Substitutions in a nanobody directed at an allophanate hydrolase C-terminal domain

The target is an allophanate hydrolase C-terminal domain-containing protein from Actinomycetes.

Target sequence: MALIFLNGGGMRGGPLHHQLQGTPLLCVARSAPRYRYFSVGDRFPAMHASGSGRVVGEVYDVPLTVLRDHLLPAEPPELEIGVIELADGSAALATVLRDAYLDSRELTDITAVGDWRAYLAGKP

Starting nanobody, numbered sequentially along the chain: QLQLVESGGGLVQAGGSLRLSCTASGSTWLMGWFRQGPGKEREFVAYILVDDGSTYYADSVKGRFTISRDNAKNTLYLQMNSLKSEDTAVYYCAALDDDDDFKAVWGKGTRVTVSS

Modelled complex:
Amino acid sequence: MALIFLNGGGMRGGPLHHQLQGTPLLCVARSAPRYRYFSVGDRFPAMHASGSGRVVGEVYDVPLTVLRDHLLPAEPPELEIGVIELADGSAALATVLRDAYLDSRELTDITAVGDWRAYLAGKP
Amino acid sequence: QLQLVESGGGLVQAGGSLRLSCTASGSTWLMGWFRQGPGKEREFVAYILVDDGSTYYADSVKGRFTISRDNAKNTLYLQMNSLKSEDTAVYYCAALDDDDDFKAVWGKGTRVTVSS
């Protein structure tokens, strides 16, 4: 089992939520205020530990087999698994932006929104 | 094509209350409210997930505003209490439809003016 913080398409209502294979939500959470948050070409969001923003997400306690076989294979190449801090000071796994992609022209800084579902719903 | 129609905007004194409504013409998986104040960028207010009713709020409105939805009427509500002059804005209903996970649909907006 691994604690995973989802902040993109794997959250409830998202197109990748089925990859959780029925794993129930533990809680809604925010990250600590240590992150920048990006939209990557409006295809998926990305956190990076280089800012002062908070990110809204959902915490799941995921079987390692679900992580290996469903969640990780669905991740884009721009992201890697890392360990992030939650607002309560606890740690969770999350996918984060690889440093090599920080200069990508596809990035839009959405730290001020801090919530992928809110960002998508707010697009013109 | 999914269409959204807002109503309920108006002029209200600070400390007052107002309820906005938004009716959707089709299926959605997320519905929410956004607002744009004078000289400001559009900002998130609140959203609700259609399937289980989970709600999310911007920090600036948490505790004062309540989002809800009537599934039978396909209607979204925003109950706004303890209104402040900073809440003056055009309020827009938005939704993500089931046919396009990343394309939002917007209403035309309803104006809320909070007088001091």

All structures and outcomes described here are computed predictions, and none has been tested by experiment.

The first design carries F102R and ranks better than the starting nanobody. Binder Phe102 lies against target Pro15 and Leu120, whereas the arginine hydrogen-bonds to the backbone of target Gly13. Binder Trp106 also gains a hydrogen bond to the backbone of target Ala121. The loop around Gly13 may suit a long polar donor better than a nonpolar ring. F102R is carried forward.

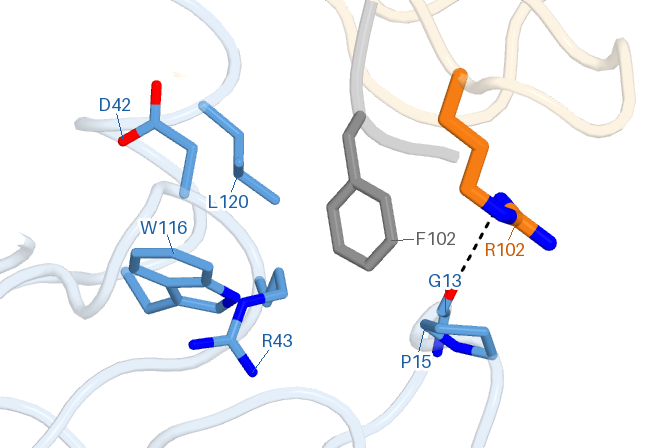
F102R, with the old side chain in gray, the new one in orange and target residues, including Gly13, Pro15 and Leu120, in blue. Only one of the repeated predictions is pictured each time, with dashes for its possible hydrogen bonds; the text goes by what most predictions agree on, which may be fewer bonds.

Adding A94I gives a design that ranks worse, and it is dropped. Binder Ala94 only grazes Ala121 in a target helix, while isoleucine packs against it. The fuller contact brings no benefit, perhaps because a branched side chain fits awkwardly there.

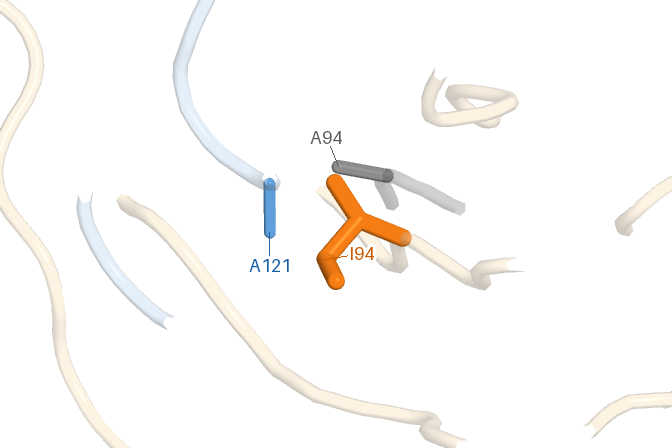
A94I beside target Ala121.

A104Y is strongly disfavored by the calculation. Binder Ala104 rests on target Ala121, and with tyrosine in its place the nanobody cannot be positioned reliably. The ring is probably too large to sit so close to the end of the target helix.

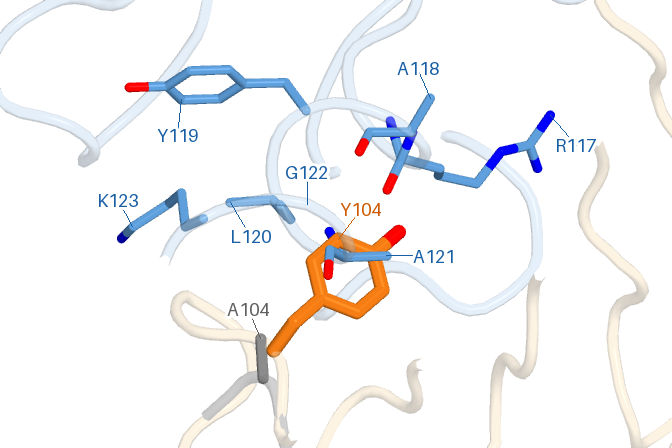
A104Y laid onto the earlier design's pose, with target residues Arg117 through Lys123.

With L49Y, predicted affinity decreases sharply. Binder Leu49 packs against target Arg117, and the tyrosine variant yields no dependable model of the complex. Although aromatic rings often stack on arginine, this site seems better matched to the smaller aliphatic leucine, which stays.

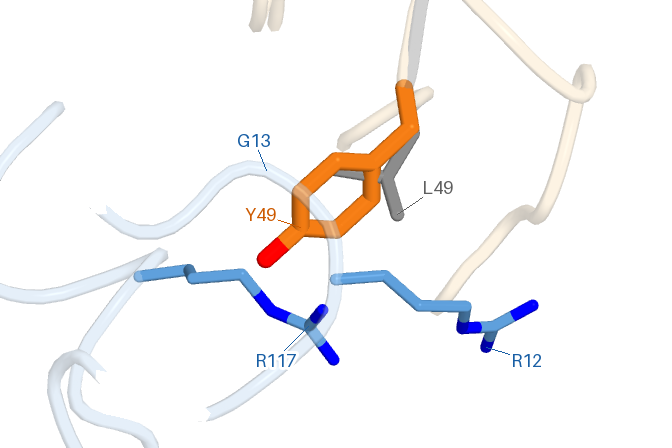
L49Y superimposed on the earlier design's pose, near target Arg12, Gly13 and Arg117.

The K103L design ranks worse than the best design so far and is set aside. Neither lysine nor leucine at binder position 103 touches the target consistently, so the contacts do not explain the result.

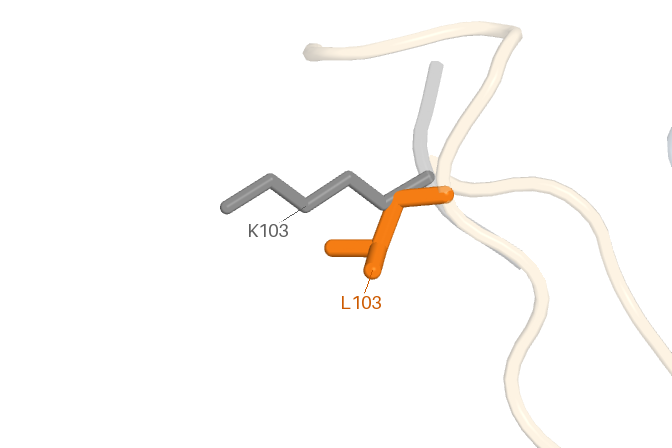
K103L, with no target residue near enough to be drawn.

L49E ranks far worse. A glutamate could in principle pair with target Arg117, which binder Leu49 lies against, but no trustworthy arrangement of the chains emerges. The position may need nonpolar contact with the arginine more than it needs an opposite charge.

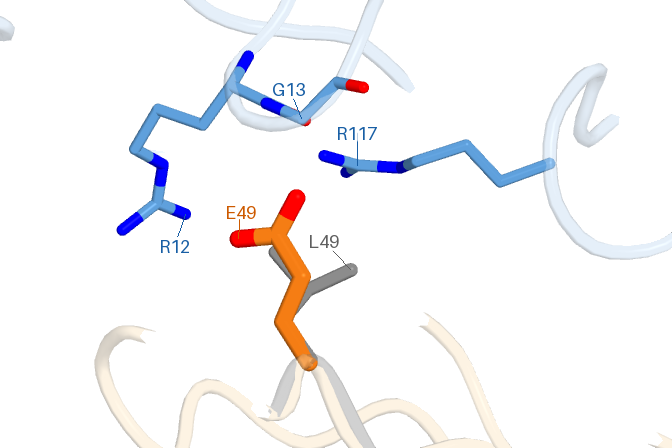
L49E laid onto the earlier design's pose, with target Arg12, Gly13 and Arg117.

D52N causes a large decrease in predicted affinity. Binder Asp52 forms a salt bridge with Arg12 in a target loop, and the asparagine variant has no well-defined binding mode. Because asparagine is similar in size but neutral, the result suggests that the charge matters.

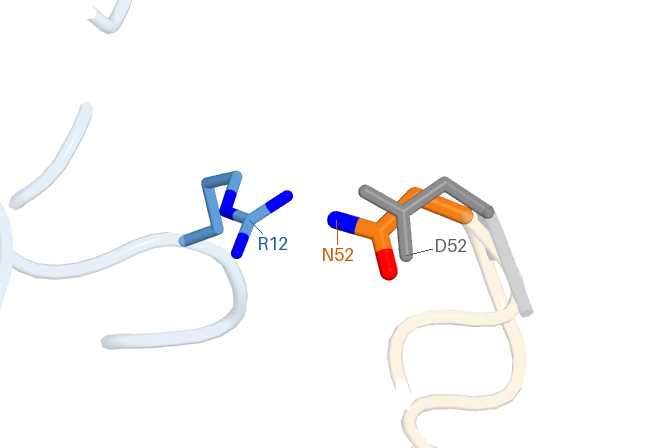
D52N placed on the earlier design's pose, next to target Arg12.

The calculation strongly disfavors L49H. Histidine puts a polar ring where binder Leu49 meets target Arg117, and the placement of the nanobody becomes uncertain. Tyrosine, glutamate and histidine are all more polar than leucine and differently shaped, so either property could account for their shared outcome.

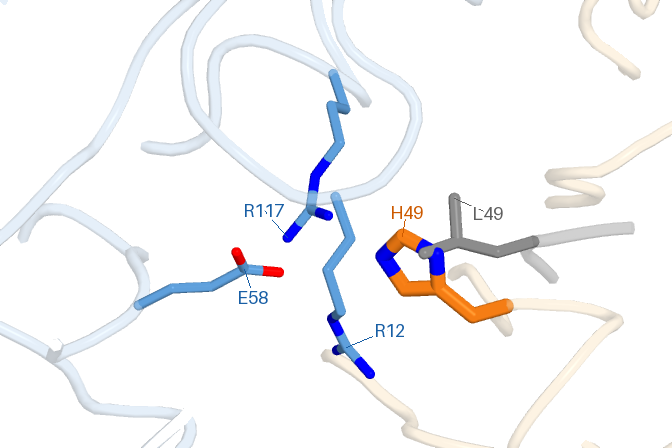
L49H with target Arg12, Glu58 and Arg117.

The D52E design ranks far worse. Glutamate keeps the charge that binder Asp52 presents to target Arg12, yet the complex is no longer predicted with confidence. Taken with D52N, this suggests that the salt bridge depends on the shorter reach of aspartate as well as on its charge.

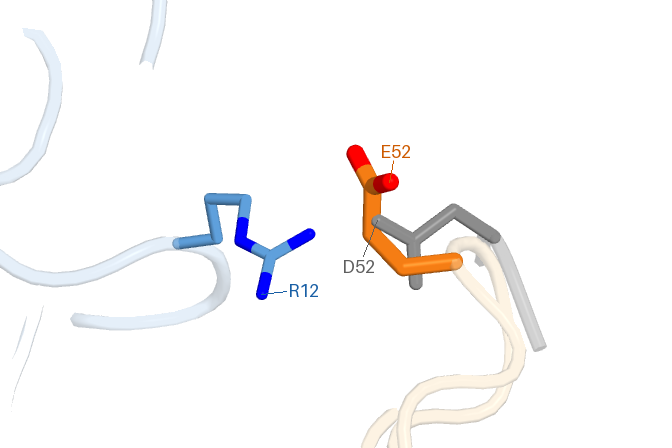
D52E beside target Arg12.

Predicted affinity decreases with L96Q. Binder Leu96 covers target Leu120 and Ala121. Glutamine keeps the Leu120 contact and hydrogen-bonds to that residue's backbone, but leaves Ala121. Elsewhere, binder Trp29 shifts from target Arg117 to Leu120, binder Leu30 reaches target Leu120 and Ala121, and binder Ala104 and Trp106 lose their packing and hydrogen bond, respectively, with Ala121. The new bond apparently does not repay the disturbance of this nonpolar patch, and leucine is retained.

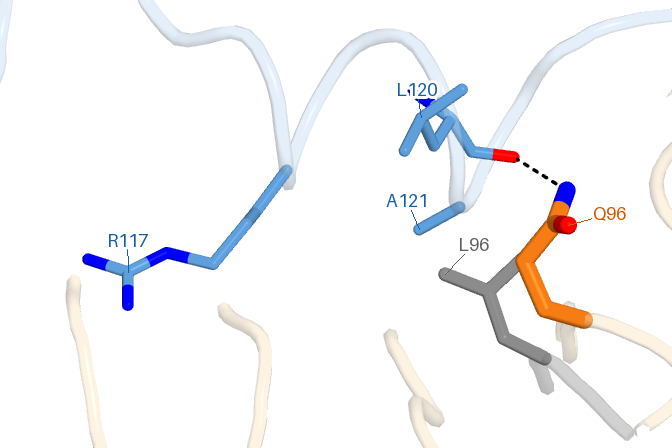
L96Q with target Arg117, Leu120 and Ala121.

Y47E is heavily disfavored. Binder Tyr47 hydrogen-bonds to target Asp115 and Arg117 and packs against both, as well as Ala118. The glutamate variant gives no reliable complex, plausibly because it removes the ring and brings a negative charge near target Asp115. The best design so far still carries only F102R.

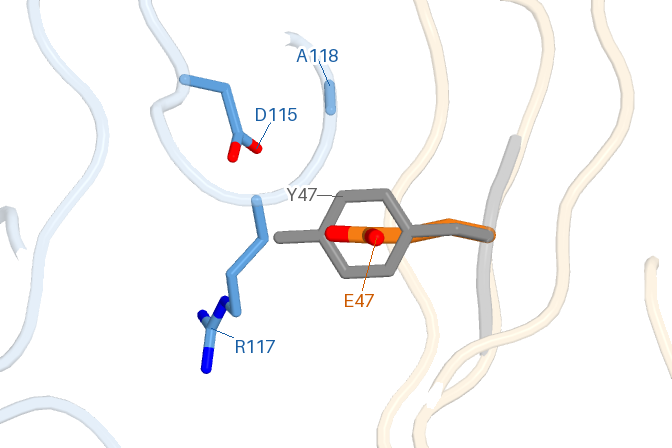
Y47E overlaid on the earlier design's pose, with target Asp115, Arg117 and Ala118.

With A104N, predicted affinity increases greatly. Binder Ala104 touches only target Ala121, whereas asparagine packs against Ala121 and Lys123 and hydrogen-bonds to the backbone of both. Binder Asp101 also comes to rest on target Pro15, while binder Trp106 gives up its bond to Ala121. Backbone groups at the end of a helix often lack partners, and a compact amide appears well placed to satisfy them. A104N joins F102R in the best design so far.

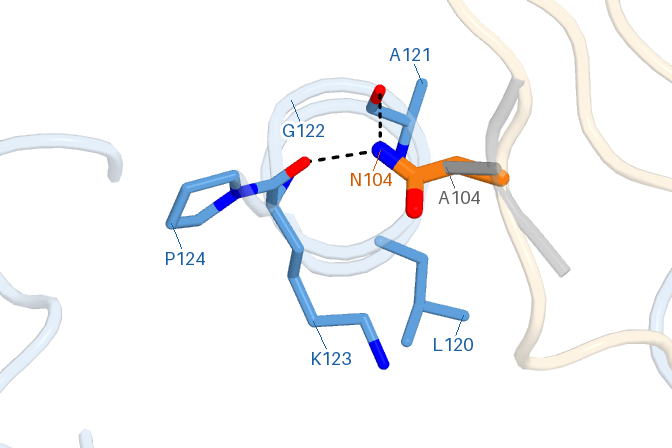
A104N with target residues Leu120 through Pro124.

On this new background, L96Q ranks worse and is again discarded. The glutamine bonds to the backbone of target Leu120 but keeps none of leucine's packing on Leu120 and Ala121. Binder Leu30 gains contact with target Ala121, and binder Arg102 and Asn104 bond to the target backbone at Gly13 and Leu120, respectively. However, binder Asp101 leaves target Pro15, and Asn104 no longer packs against Ala121. Both backgrounds thus point to a preference for a hydrophobic side chain at position 96.

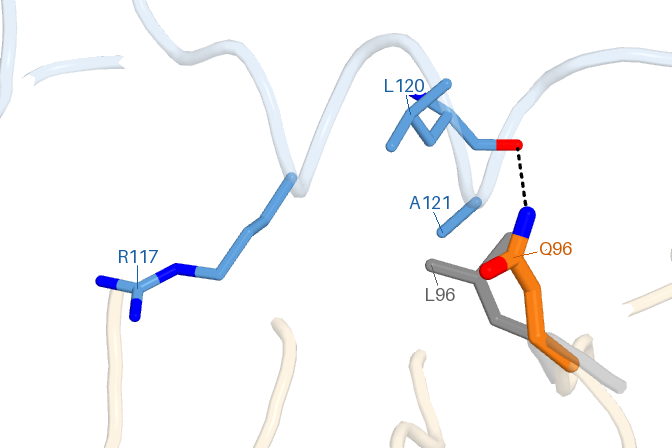
L96Q in the design carrying A104N, with target Arg117, Leu120 and Ala121.

N104P ranks far worse. Proline still lies against target Ala121 and Lys123, but it cannot donate the hydrogen bonds that binder Asn104 makes to their backbone, and binder Asp101 loses contact with target Pro15. This supports a role for those bonds, although proline may also distort the binder's own loop.

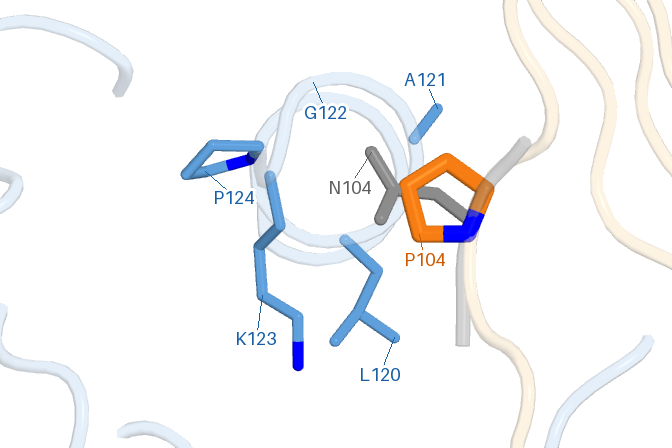
N104P alongside target residues Leu120 through Pro124.

L30Q brings a steep decrease in predicted affinity. Binder Leu30 sits against target Arg117, and with glutamine the model settles on no clear orientation. As at binder position 49, a nonpolar neighbor seems to suit this arginine, whose side chain offers a long hydrocarbon stem.

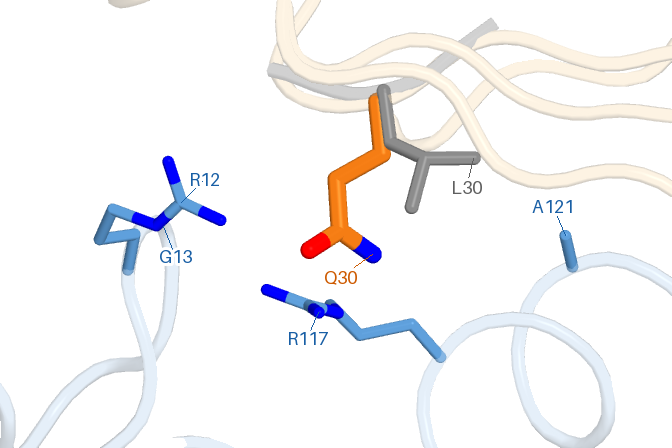
L30Q laid onto the earlier design's pose, with target Arg12, Gly13, Arg117 and Ala121.

The Y47H design is strongly disfavored by the calculation. Its complex is too uncertain to show what becomes of binder Tyr47's contacts with target Asp115, Arg117 and Ala118. Histidine is aromatic and can hydrogen-bond, but like glutamate it probably lacks the combined reach and surface of tyrosine, which is kept.

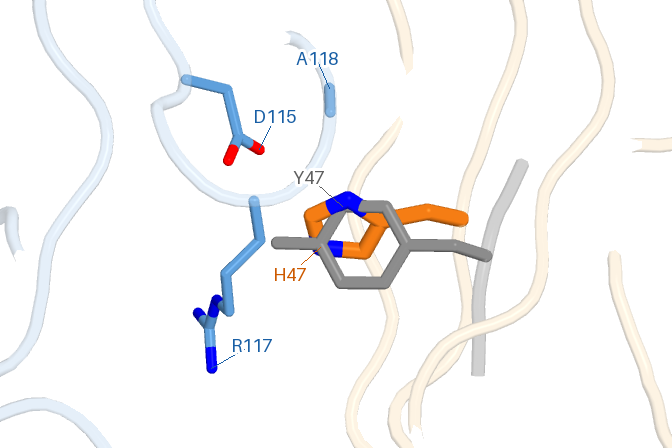
Y47H with target Asp115, Arg117 and Ala118.

Y56R is favored by the calculation. Binder Tyr56 hydrogen-bonds to target Arg12 and Arg117 and packs against target Val28, Val56 and Arg117. Of these, arginine retains only target Val56, but it also lies against target Asp115 and forms a salt bridge with it. The charge pair appears to outweigh the lost contacts, and Y56R is carried forward with F102R and A104N.

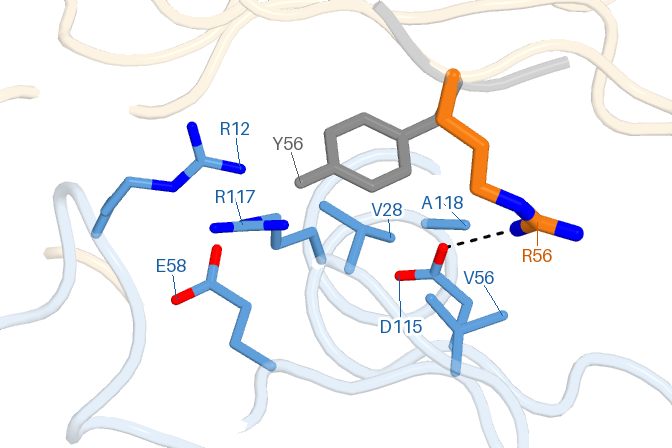
Y56R among target residues including Arg12, Val28, Val56, Asp115 and Arg117.

Introduced into this design, A94I ranks worse and is not kept. Isoleucine again turns a marginal contact with target Ala121 into packing. Binder Asn104 gains a bond to the backbone of target Leu120, but it and binder Trp106 both stop packing against target Lys123. The added bulk may displace these neighbors.

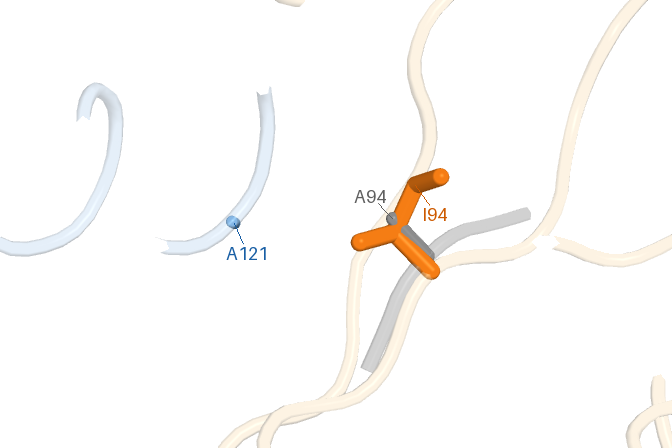
A94I in the design carrying Y56R, beside target Ala121.

Predicted affinity decreases with N104S. Serine preserves the packing on target Ala121 and the hydrogen bond to the backbone of target Lys123, but loses asparagine's bond to Ala121 and its packing on Lys123. The shorter hydroxyl side chain seems to do only part of the amide's work, so binder Asn104 remains.

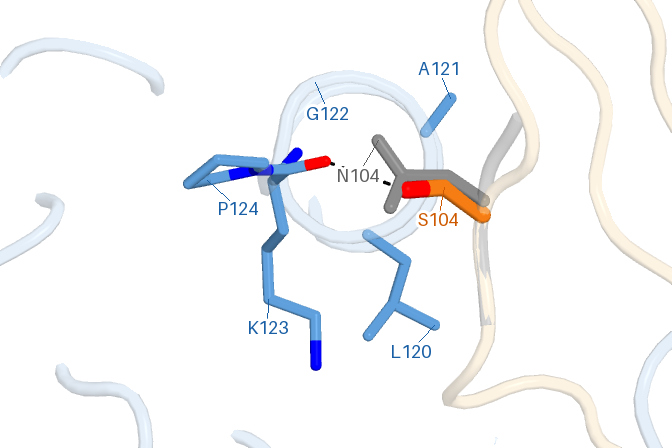
N104S with target residues Leu120 through Pro124.

The best design overall is Y56R+F102R+A104N, which ranks far better than the starting nanobody and has a confidently predicted interface.

Its sequence: QLQLVESGGGLVQAGGSLRLSCTASGSTWLMGWFRQGPGKEREFVAYILVDDGSTRYADSVKGRFTISRDNAKNTLYLQMNSLKSEDTAVYYCAALDDDDDRKNVWGKGTRVTVSS

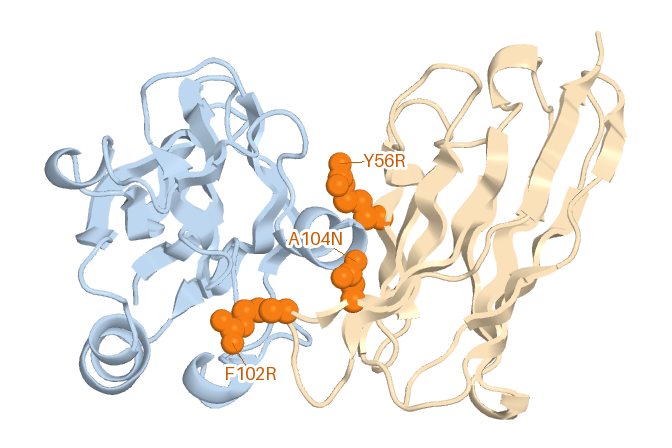
The whole complex, with the target in pale blue, the binder in pale orange and the side chains of Y56R+F102R+A104N as orange spheres.

The predictions favor a binder that covers the target helix from Arg117 to Gly122 with largely nonpolar side chains and places polar groups around it. Binder Leu30 and Leu49 pack against target Arg117, binder Leu96 covers target Leu120 and Ala121, and binder Tyr47 combines packing with hydrogen bonds to target Asp115 and Arg117. Binder Phe34, Phe44 and Trp106 also contact this helix, and binder Asp59 pairs with target Arg30, but these positions are untested.

Among the polar positions of the binder, the calculation prefers aspartate at 52 for target Arg12, arginine at 56 for target Asp115, and asparagine at 104 for the target backbone at Ala121 and Lys123, the last giving the largest gain. Arginine also ranks above phenylalanine at 102, although the reason is less clear: in the best design it packs against target Leu120 and makes a backbone hydrogen bond with target Lys123, without the earlier bond to Gly13. The predictions argue against polar replacements for the interface leucines, glutamate or histidine at 47, a change of charge or length at 52, isoleucine at 94, leucine at 103, and tyrosine, proline or, less severely, serine at 104.